Phe61, an aromatic residue on a short helix, lies at the centre of this site on the Obg domain of the GTPase Obg from Photobacterium profundum. An 85-residue minibinder meets the site with its second and third helices and the loop between them. All structures and effects on binding described here are computed, not measured.

Target sequence: MKFVDEAVIRADAGDGGNGTVSFRTEKYVPRGGPDGGDGGDGGDVYLLADENVNTLIDFRFERFHAAERGENGRGGNCTGHRGEDKILTVPVGTRAIDEETGEVIADLTDHGVKVMVSKGGFHGLGNTRFKSSVNRAPRQKSMGSKGEIRHLRLELLLL

Starting binder: SIEAEFRAMSREDLIAYWQALLRELDARLDAYYAELRARRAALGLDTERISPENWTPEDREAARRTRERQKGLARIIIIAQRILQ

Co-folded model of the target and the binder:
Amino acid sequence: MKFVDEAVIRADAGDGGNGTVSFRTEKYVPRGGPDGGDGGDGGDVYLLADENVNTLIDFRFERFHAAERGENGRGGNCTGHRGEDKILTVPVGTRAIDEETGEVIADLTDHGVKVMVSKGGFHGLGNTRFKSSVNRAPRQKSMGSKGEIRHLRLELLLL
Amino acid sequence: SIEAEFRAMSREDLIAYWQALLRELDARLDAYYAELRARRAALGLDTERISPENWTPEDREAARRTRERQKGLARIIIIAQRILQ
């Protein structure tokens, strides 16, 4: 008789970091040109099949898993750091199903198989990116996009 | 031993018992999250992003106590599952 161990989790990919508005400080110049940096991309969430993991029990202690947000950009044309990915280890033979759509997202049949289950948000742009011949000191920036949020049913078929 | 008791059970009975233990652990986790959200709401904290990266020290302590209370049940579940595999 076959039976299924299952756990439902939420996987939050990281939001992208925002761009920033900043201007260089220059001696004898009241306002320098733009130097606001971009944000970093948000981290992704992955499942990784590990032959040394035999149960989904850890997901019954923690349902909410998040990758890092990308950092905001800073002055001095400094790009924010990319958010760190979240790696969730599961038994070989685990299937991941989008709880809301019923779609099979991943079927991790072999040790070491790694599948993205939530995509991080894209970074925002700093004001440096908006410089032009007609707008030499722009006050524009863009925001990072939202990371993907997924509700997953993890299933392990047992014999 | 608990392991010997499980090996003496029919496979059908052990599966049903294992499923009941899983339901019990899930119910305890639901109660834990309900308490966590309520405490955070009372403090004006975010109740949507409640992964460990967003915990206060008080949240971490509550999580530690909860995991300690439930580790016996989790151990029994693991033993039953290992026998069923």
């Amino acid at each position: 008789m076959k039976f299924v161990d299952e756990a439902v989790i939420r996987a939050d990919a990281g939001d992208g970091g925002n761009g920033t508005v900043s201007f260089r400080t220059e001696k004898y110049v009241p306002r320098g040109g733009p130097d606001g940096g971009d944000g970093g991309d948000g981290g992704d969430v992955y499942l990784l099949a590990d032959e040394n993991v035999n149960t989904l029990i850890d997901f019954r202690f923690e349902r909410f898993h998040a990758a890092e947000r990308g950092e905001n950009g800073r002055g001095g044309n400094c790009t924010g750091h990319r958010g760190e990915d979240k790696i969730l280890t599961v038994p070989v033979g685990t299937r991941a199903i989008d709880e809301e759509t019923g779609e099979v997202i991943a079927d991790l049949t072999d040790h070491g198989v790694k599948v993205m289950v939530s995509k991080g948000g894209f970074h925002g742009l700093g004001n440096t990116r908006f410089k032009s011949s007609v707008n030499r000191a722009p006050r524009q920036k863009s925001m990072g996009s939202k990371g993907e949020i997924r509700h997953l049913r993890l299933e392990l078929l047992l014999l | 031993s608990i392991e010997a008791e499980f090996r003496a059970m029919s496979r059908e009975d052990l599966i049903a018992y294992w499923q009941a233990l899983l339901r019990e652990l899930d119910a305890r986790l639901d109660a834990y999250y309900a308490e966590l959200r309520a405490r955070r709401a009372a403090l004006g904290l975010d109740t949507e992003r409640i992964s460990p990266e967003n915990w206060t020290p008080e949240d971490r302590e509550a999580a530690r106590r909860t995991r300690e209370r439930q580790k016996g049940l989790a151990r029994i579940i693991i033993i039953a599952q290992r026998i069923l595999q």

Each candidate carries one change to the baseline, the best design so far.

The first candidate, p.Leu84Ser, replaces a leucine at the end of binder helix 3 that rests on target Phe3. The predicted effect is negative. Ser84 has no lasting partner, binder Trp18 loses its contacts with target Phe3 and Asp5, and binder Gln81 leaves target Thr55. A small polar side chain probably cannot sustain the nonpolar cluster around Phe3.

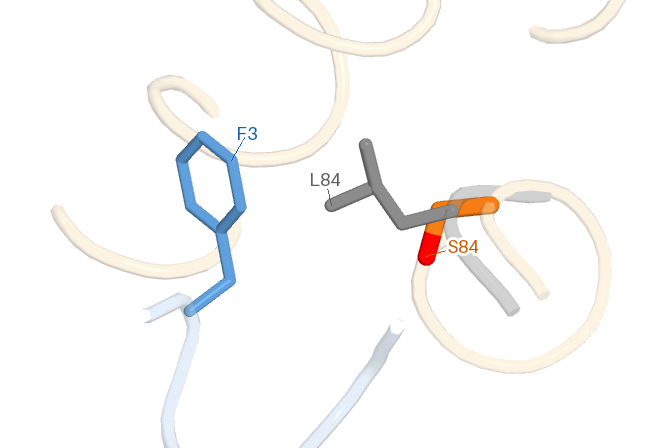
The p.Leu84Ser change beside target Phe3, with the old side chain in gray, the new one in orange and the target in blue. Dashes in these pictures mark polar contacts in a single prediction; the discussion ignores those that don't recur across predictions.

In helix 3, p.Arg67Ile replaces an arginine that lies against target Phe61, hydrogen-bonds to its backbone and forms a salt bridge with target Glu62. Predicted affinity is higher, and this becomes the baseline. Ile67 retains only the packing with Phe61. A compact nonpolar group may suit this spot better than a flexible charged one, though the contacts alone do not explain the gain.

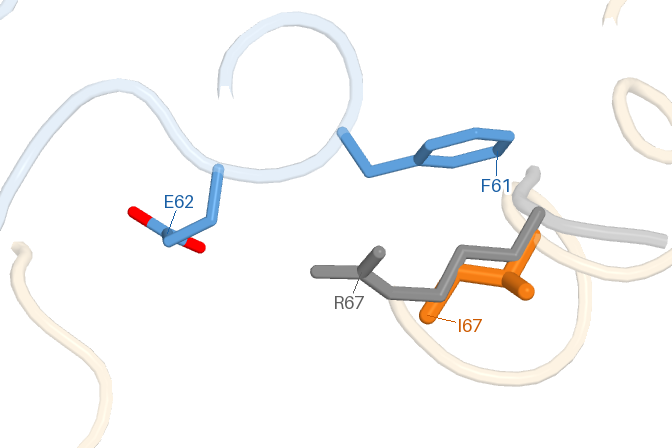
The p.Arg67Ile change with target Phe61 and Glu62.

One turn along, p.Gln70Leu alters another neighbour of target Phe61. It is predicted to strengthen binding and is carried forward. Leu70 meets the same ring, binder Leu25 shifts onto it from target Arg60, and binder Tyr33 trades a hydrogen bond to target Glu62 for one to the Phe61 backbone. Binder Gln81 also gains a hydrogen bond to target Asp5. The likely benefit is a more complete hydrophobic enclosure of Phe61.

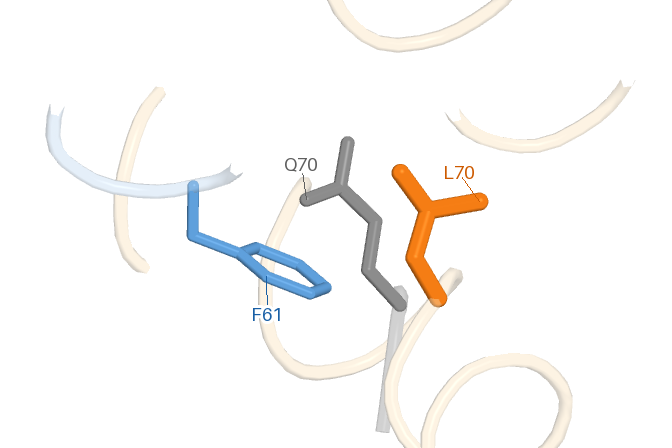
The p.Gln70Leu change with target Phe61.

With p.Ile67Leu, an isoleucine that now only grazes target Phe61 gives way to its isomer. Predicted affinity is about the same, so Ile67 stays. Leu67 sits against the ring, while the bond from binder Gln81 to target Asp5 disappears. Either branching pattern seems acceptable here.

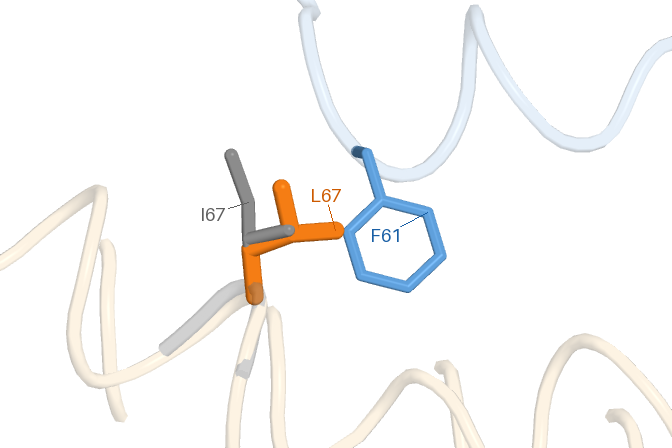
The p.Ile67Leu change with target Phe61.

In helix 2, p.Leu29Trp enlarges a residue that contacts target Arg60 and Phe61. The predicted effect is strongly negative, and the baseline stands. Trp29 touches Phe61 and hydrogen-bonds to the Arg60 backbone, but in the binder loop Glu48 loses its salt bridge to target Arg10 and Ile50 leaves target Phe64. The bulky indole may fit only by displacing other parts of the interface.

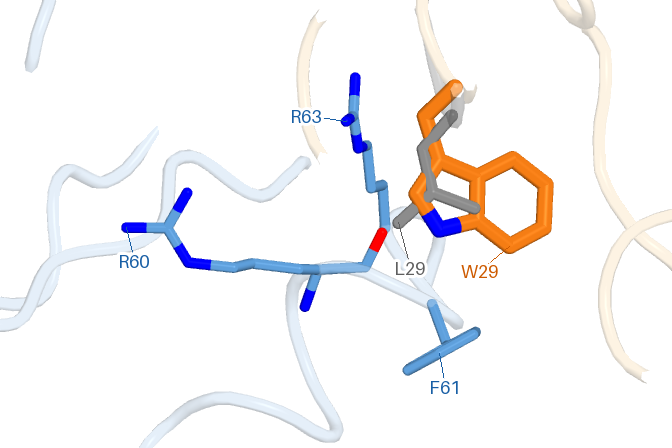
The p.Leu29Trp change with target Arg60, Phe61 and Arg63.

Also in helix 2, p.Leu22Glu puts an acid where leucine lies along target Arg60. This is predicted to weaken binding and is dropped. Glu22 forms a salt bridge with Arg60 but comes close to target Asp5. Repulsion between the acids, together with the cost of stripping water from a charge, plausibly outweighs the new pairing.

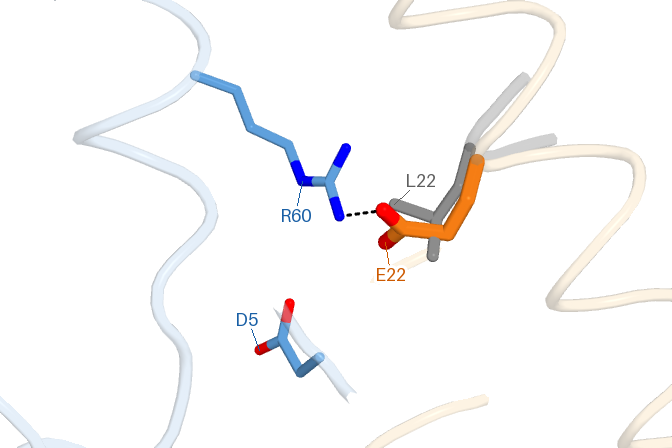
The p.Leu22Glu change with target Asp5 and Arg60.

The loop change p.Glu48Leu replaces the glutamate paired with target Arg10. The predicted effect is neutral, and Glu48 remains. Leu48 only brushes target Arg10 and Phe64, and binder Gln81 and Gln85 lose hydrogen bonds to target Asp5 and Asn54, respectively. The salt bridge appears to add little, as is common where water competes for both charges.

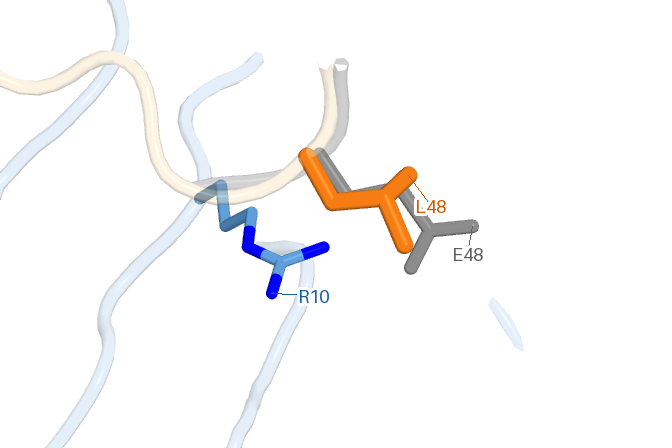
The p.Glu48Leu change with target Arg10.

Next door, p.Arg49Asn exchanges an arginine that pairs with target Asp12 while sitting near the like charge of target Arg10. Predicted binding hardly moves, and the change is not kept. Asn49 makes only glancing contact with target Arg10, Asp12 and Phe64. Removing an attraction and a repulsion together may leave the balance as it was.

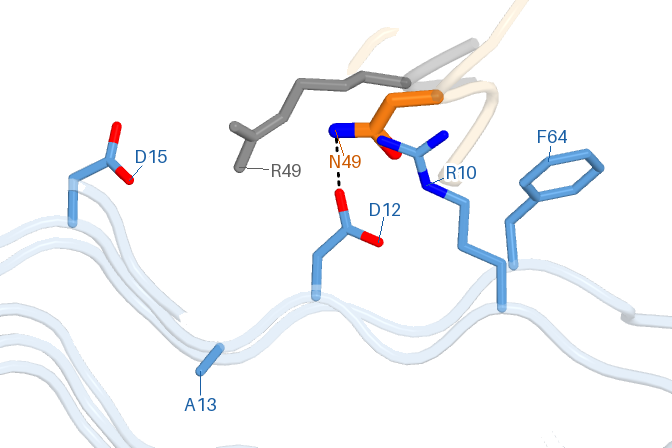
The p.Arg49Asn change with target Arg10, Asp12, Ala13, Asp15 and Phe64.

Further along the loop, p.Ile50Leu reshapes a side chain resting on target Phe64. The predicted effect is positive, and Leu50 joins the baseline. It still contacts Phe64, and binder Ser51 now reaches target His65. Moving the branch point away from the backbone may let the loop settle better against this target strand.

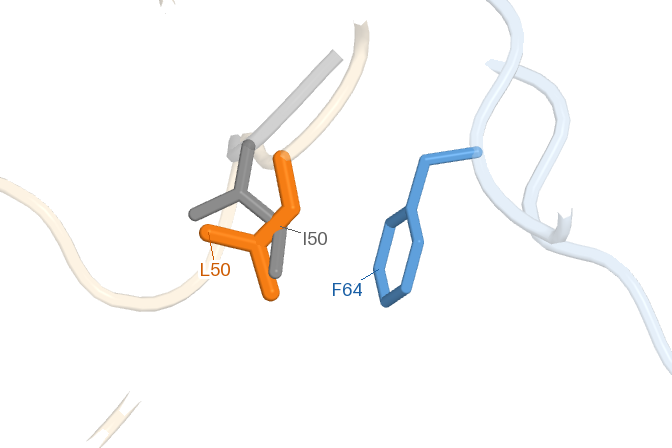
The p.Ile50Leu change with target Phe64.

At the start of helix 2, p.Arg11Leu replaces an arginine hydrogen-bonded to the backbone of target Leu159. Predicted affinity is essentially unchanged, so Arg11 stays. Leu11 finds no consistent contact, suggesting that this bond to the end of the target chain is dispensable.

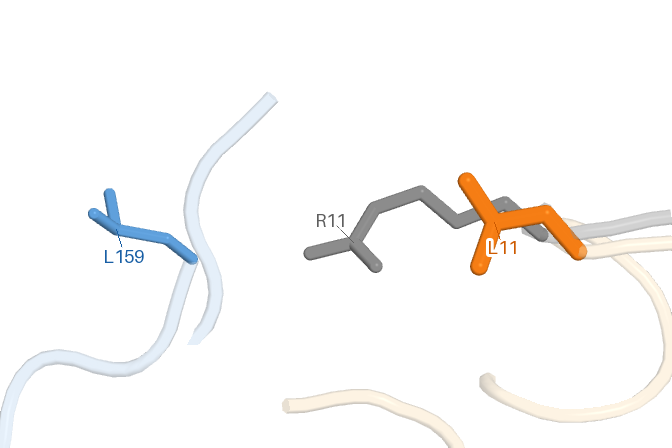
The p.Arg11Leu change with target Leu159.

The candidate p.Leu29Met returns to the leucine beside target Arg60 and Phe61. It is predicted neither to strengthen nor to weaken binding, and Leu29 is retained. Met29 contacts Phe61, while binder Leu25 picks up Arg60 and binder Asp26 engages target Arg63. A slender, flexible chain evidently fits where tryptophan's rigid rings seem too large.

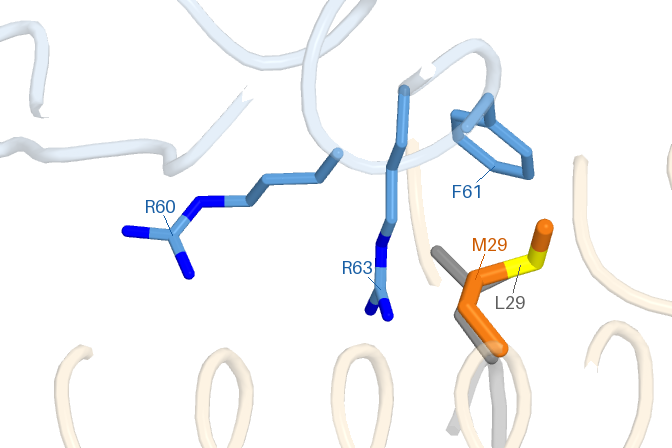
The p.Leu29Met change with target Arg60, Phe61 and Arg63.

Earlier in helix 2, p.Ile15Leu alters a residue touching target Phe3. The predicted effect is negligible, leaving the baseline in place. Leu15 reaches target Met1 as well as Phe3, and binder Arg11 loses its bond to target Leu159. This edge of the site seems tolerant of either nonpolar shape.

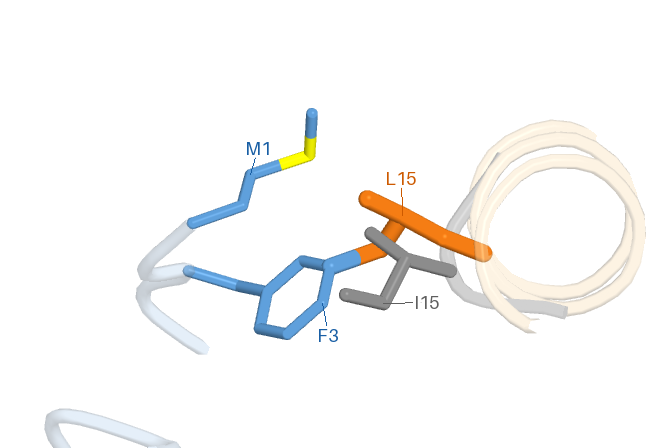
The p.Ile15Leu change with target Met1 and Phe3.

In binder helix 3, p.Glu61Ala shortens a glutamate with no persistent target contact. Predicted affinity stays level, and the change is set aside. The alanine likewise has no partner, which probably explains the indifference.

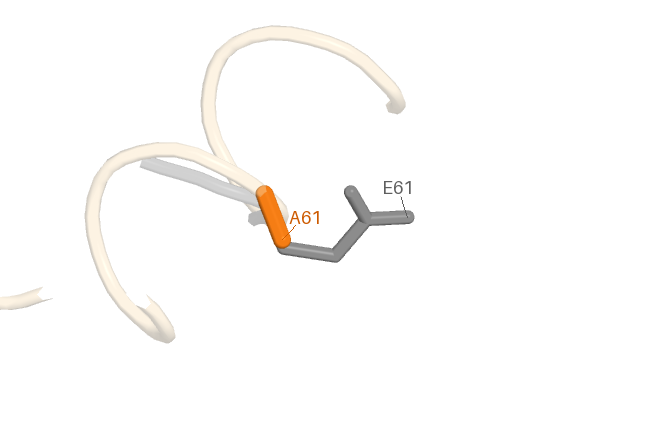
The p.Glu61Ala change in the binder, with no target residue near enough to be drawn.

Later in that helix, p.Ile78Val trims a side chain that leans on target Ile57. No appreciable shift in binding is predicted, so Ile78 remains. Val78 keeps Ile57 and adds target Thr55, which binder Gln81 also touches. Small local adjustments may compensate for the missing carbon.

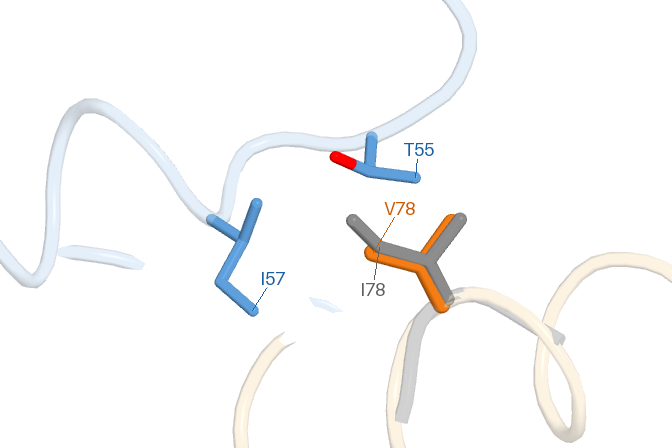
The p.Ile78Val change with target Thr55 and Ile57.

Back in the loop, p.Ser51Asn lengthens a residue lying against target Phe64 and His65. Predicted affinity is comparable, and Ser51 is kept. Asn51 extends to target Ala66, binder Glu53 pairs with target Lys86, and binder Ile15 reaches target Met1. These added contacts may be too peripheral to matter.

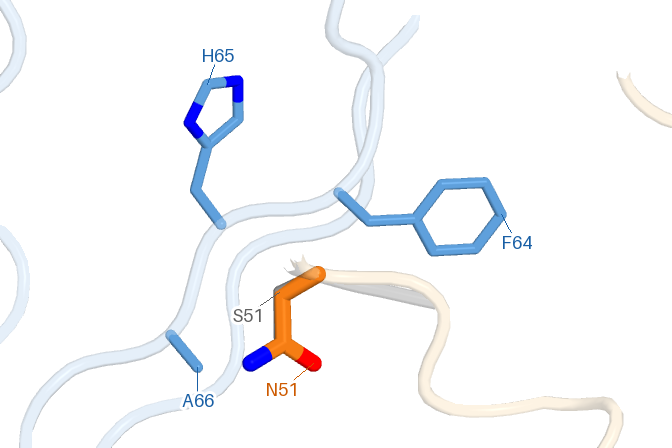
The p.Ser51Asn change with target Phe64, His65 and Ala66.

The best design overall is p.Arg67Ile/p.Gln70Leu/p.Ile50Leu. Its predicted affinity is much higher than that of the start, and its interface is modelled with confidence.

Final binder: SIEAEFRAMSREDLIAYWQALLRELDARLDAYYAELRARRAALGLDTERLSPENWTPEDREAARRTIERLKGLARIIIIAQRILQ

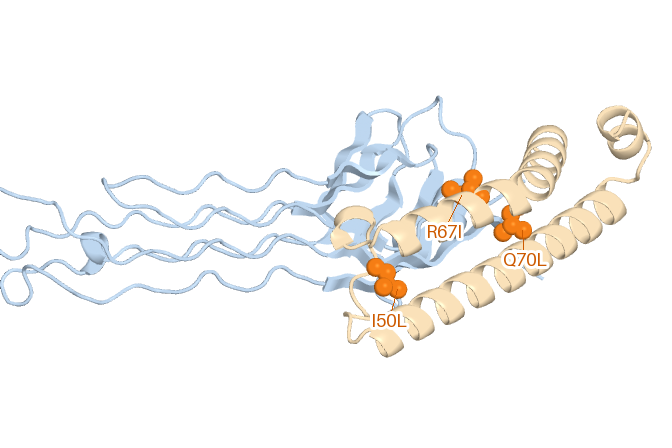
The whole final complex, with the target in pale blue, the binder in pale orange and the changed side chains Leu50, Ile67 and Leu70 as orange spheres.

The predictions favor, above all, a nonpolar pocket around target Phe61, built from binder Leu25, Leu29, Ile67, Leu70 and Ala74. Isoleucine or leucine suits position 67, leucine suits 70, and leucine or methionine suits 29. On one side of this core, leucine is preferred to isoleucine at binder position 50, against target Phe64. On the other, binder Ile77 and either isoleucine or valine at 78 cover target Ile57, while isoleucine or leucine at 15 meets target Phe3.

Polar contacts border the core in the final model: binder Asp26 and Asp30 pair with target Arg60 and Arg63, and binder Tyr33, Gln81 and Gln85 hydrogen-bond to the target backbone, though no candidate tests these residues directly. The charges at binder positions 11, 48, 49 and 61 each appear optional. The predictions disfavor a bulky ring at binder position 29, an acid at 22 near target Asp5, and a small polar residue in place of binder Leu84.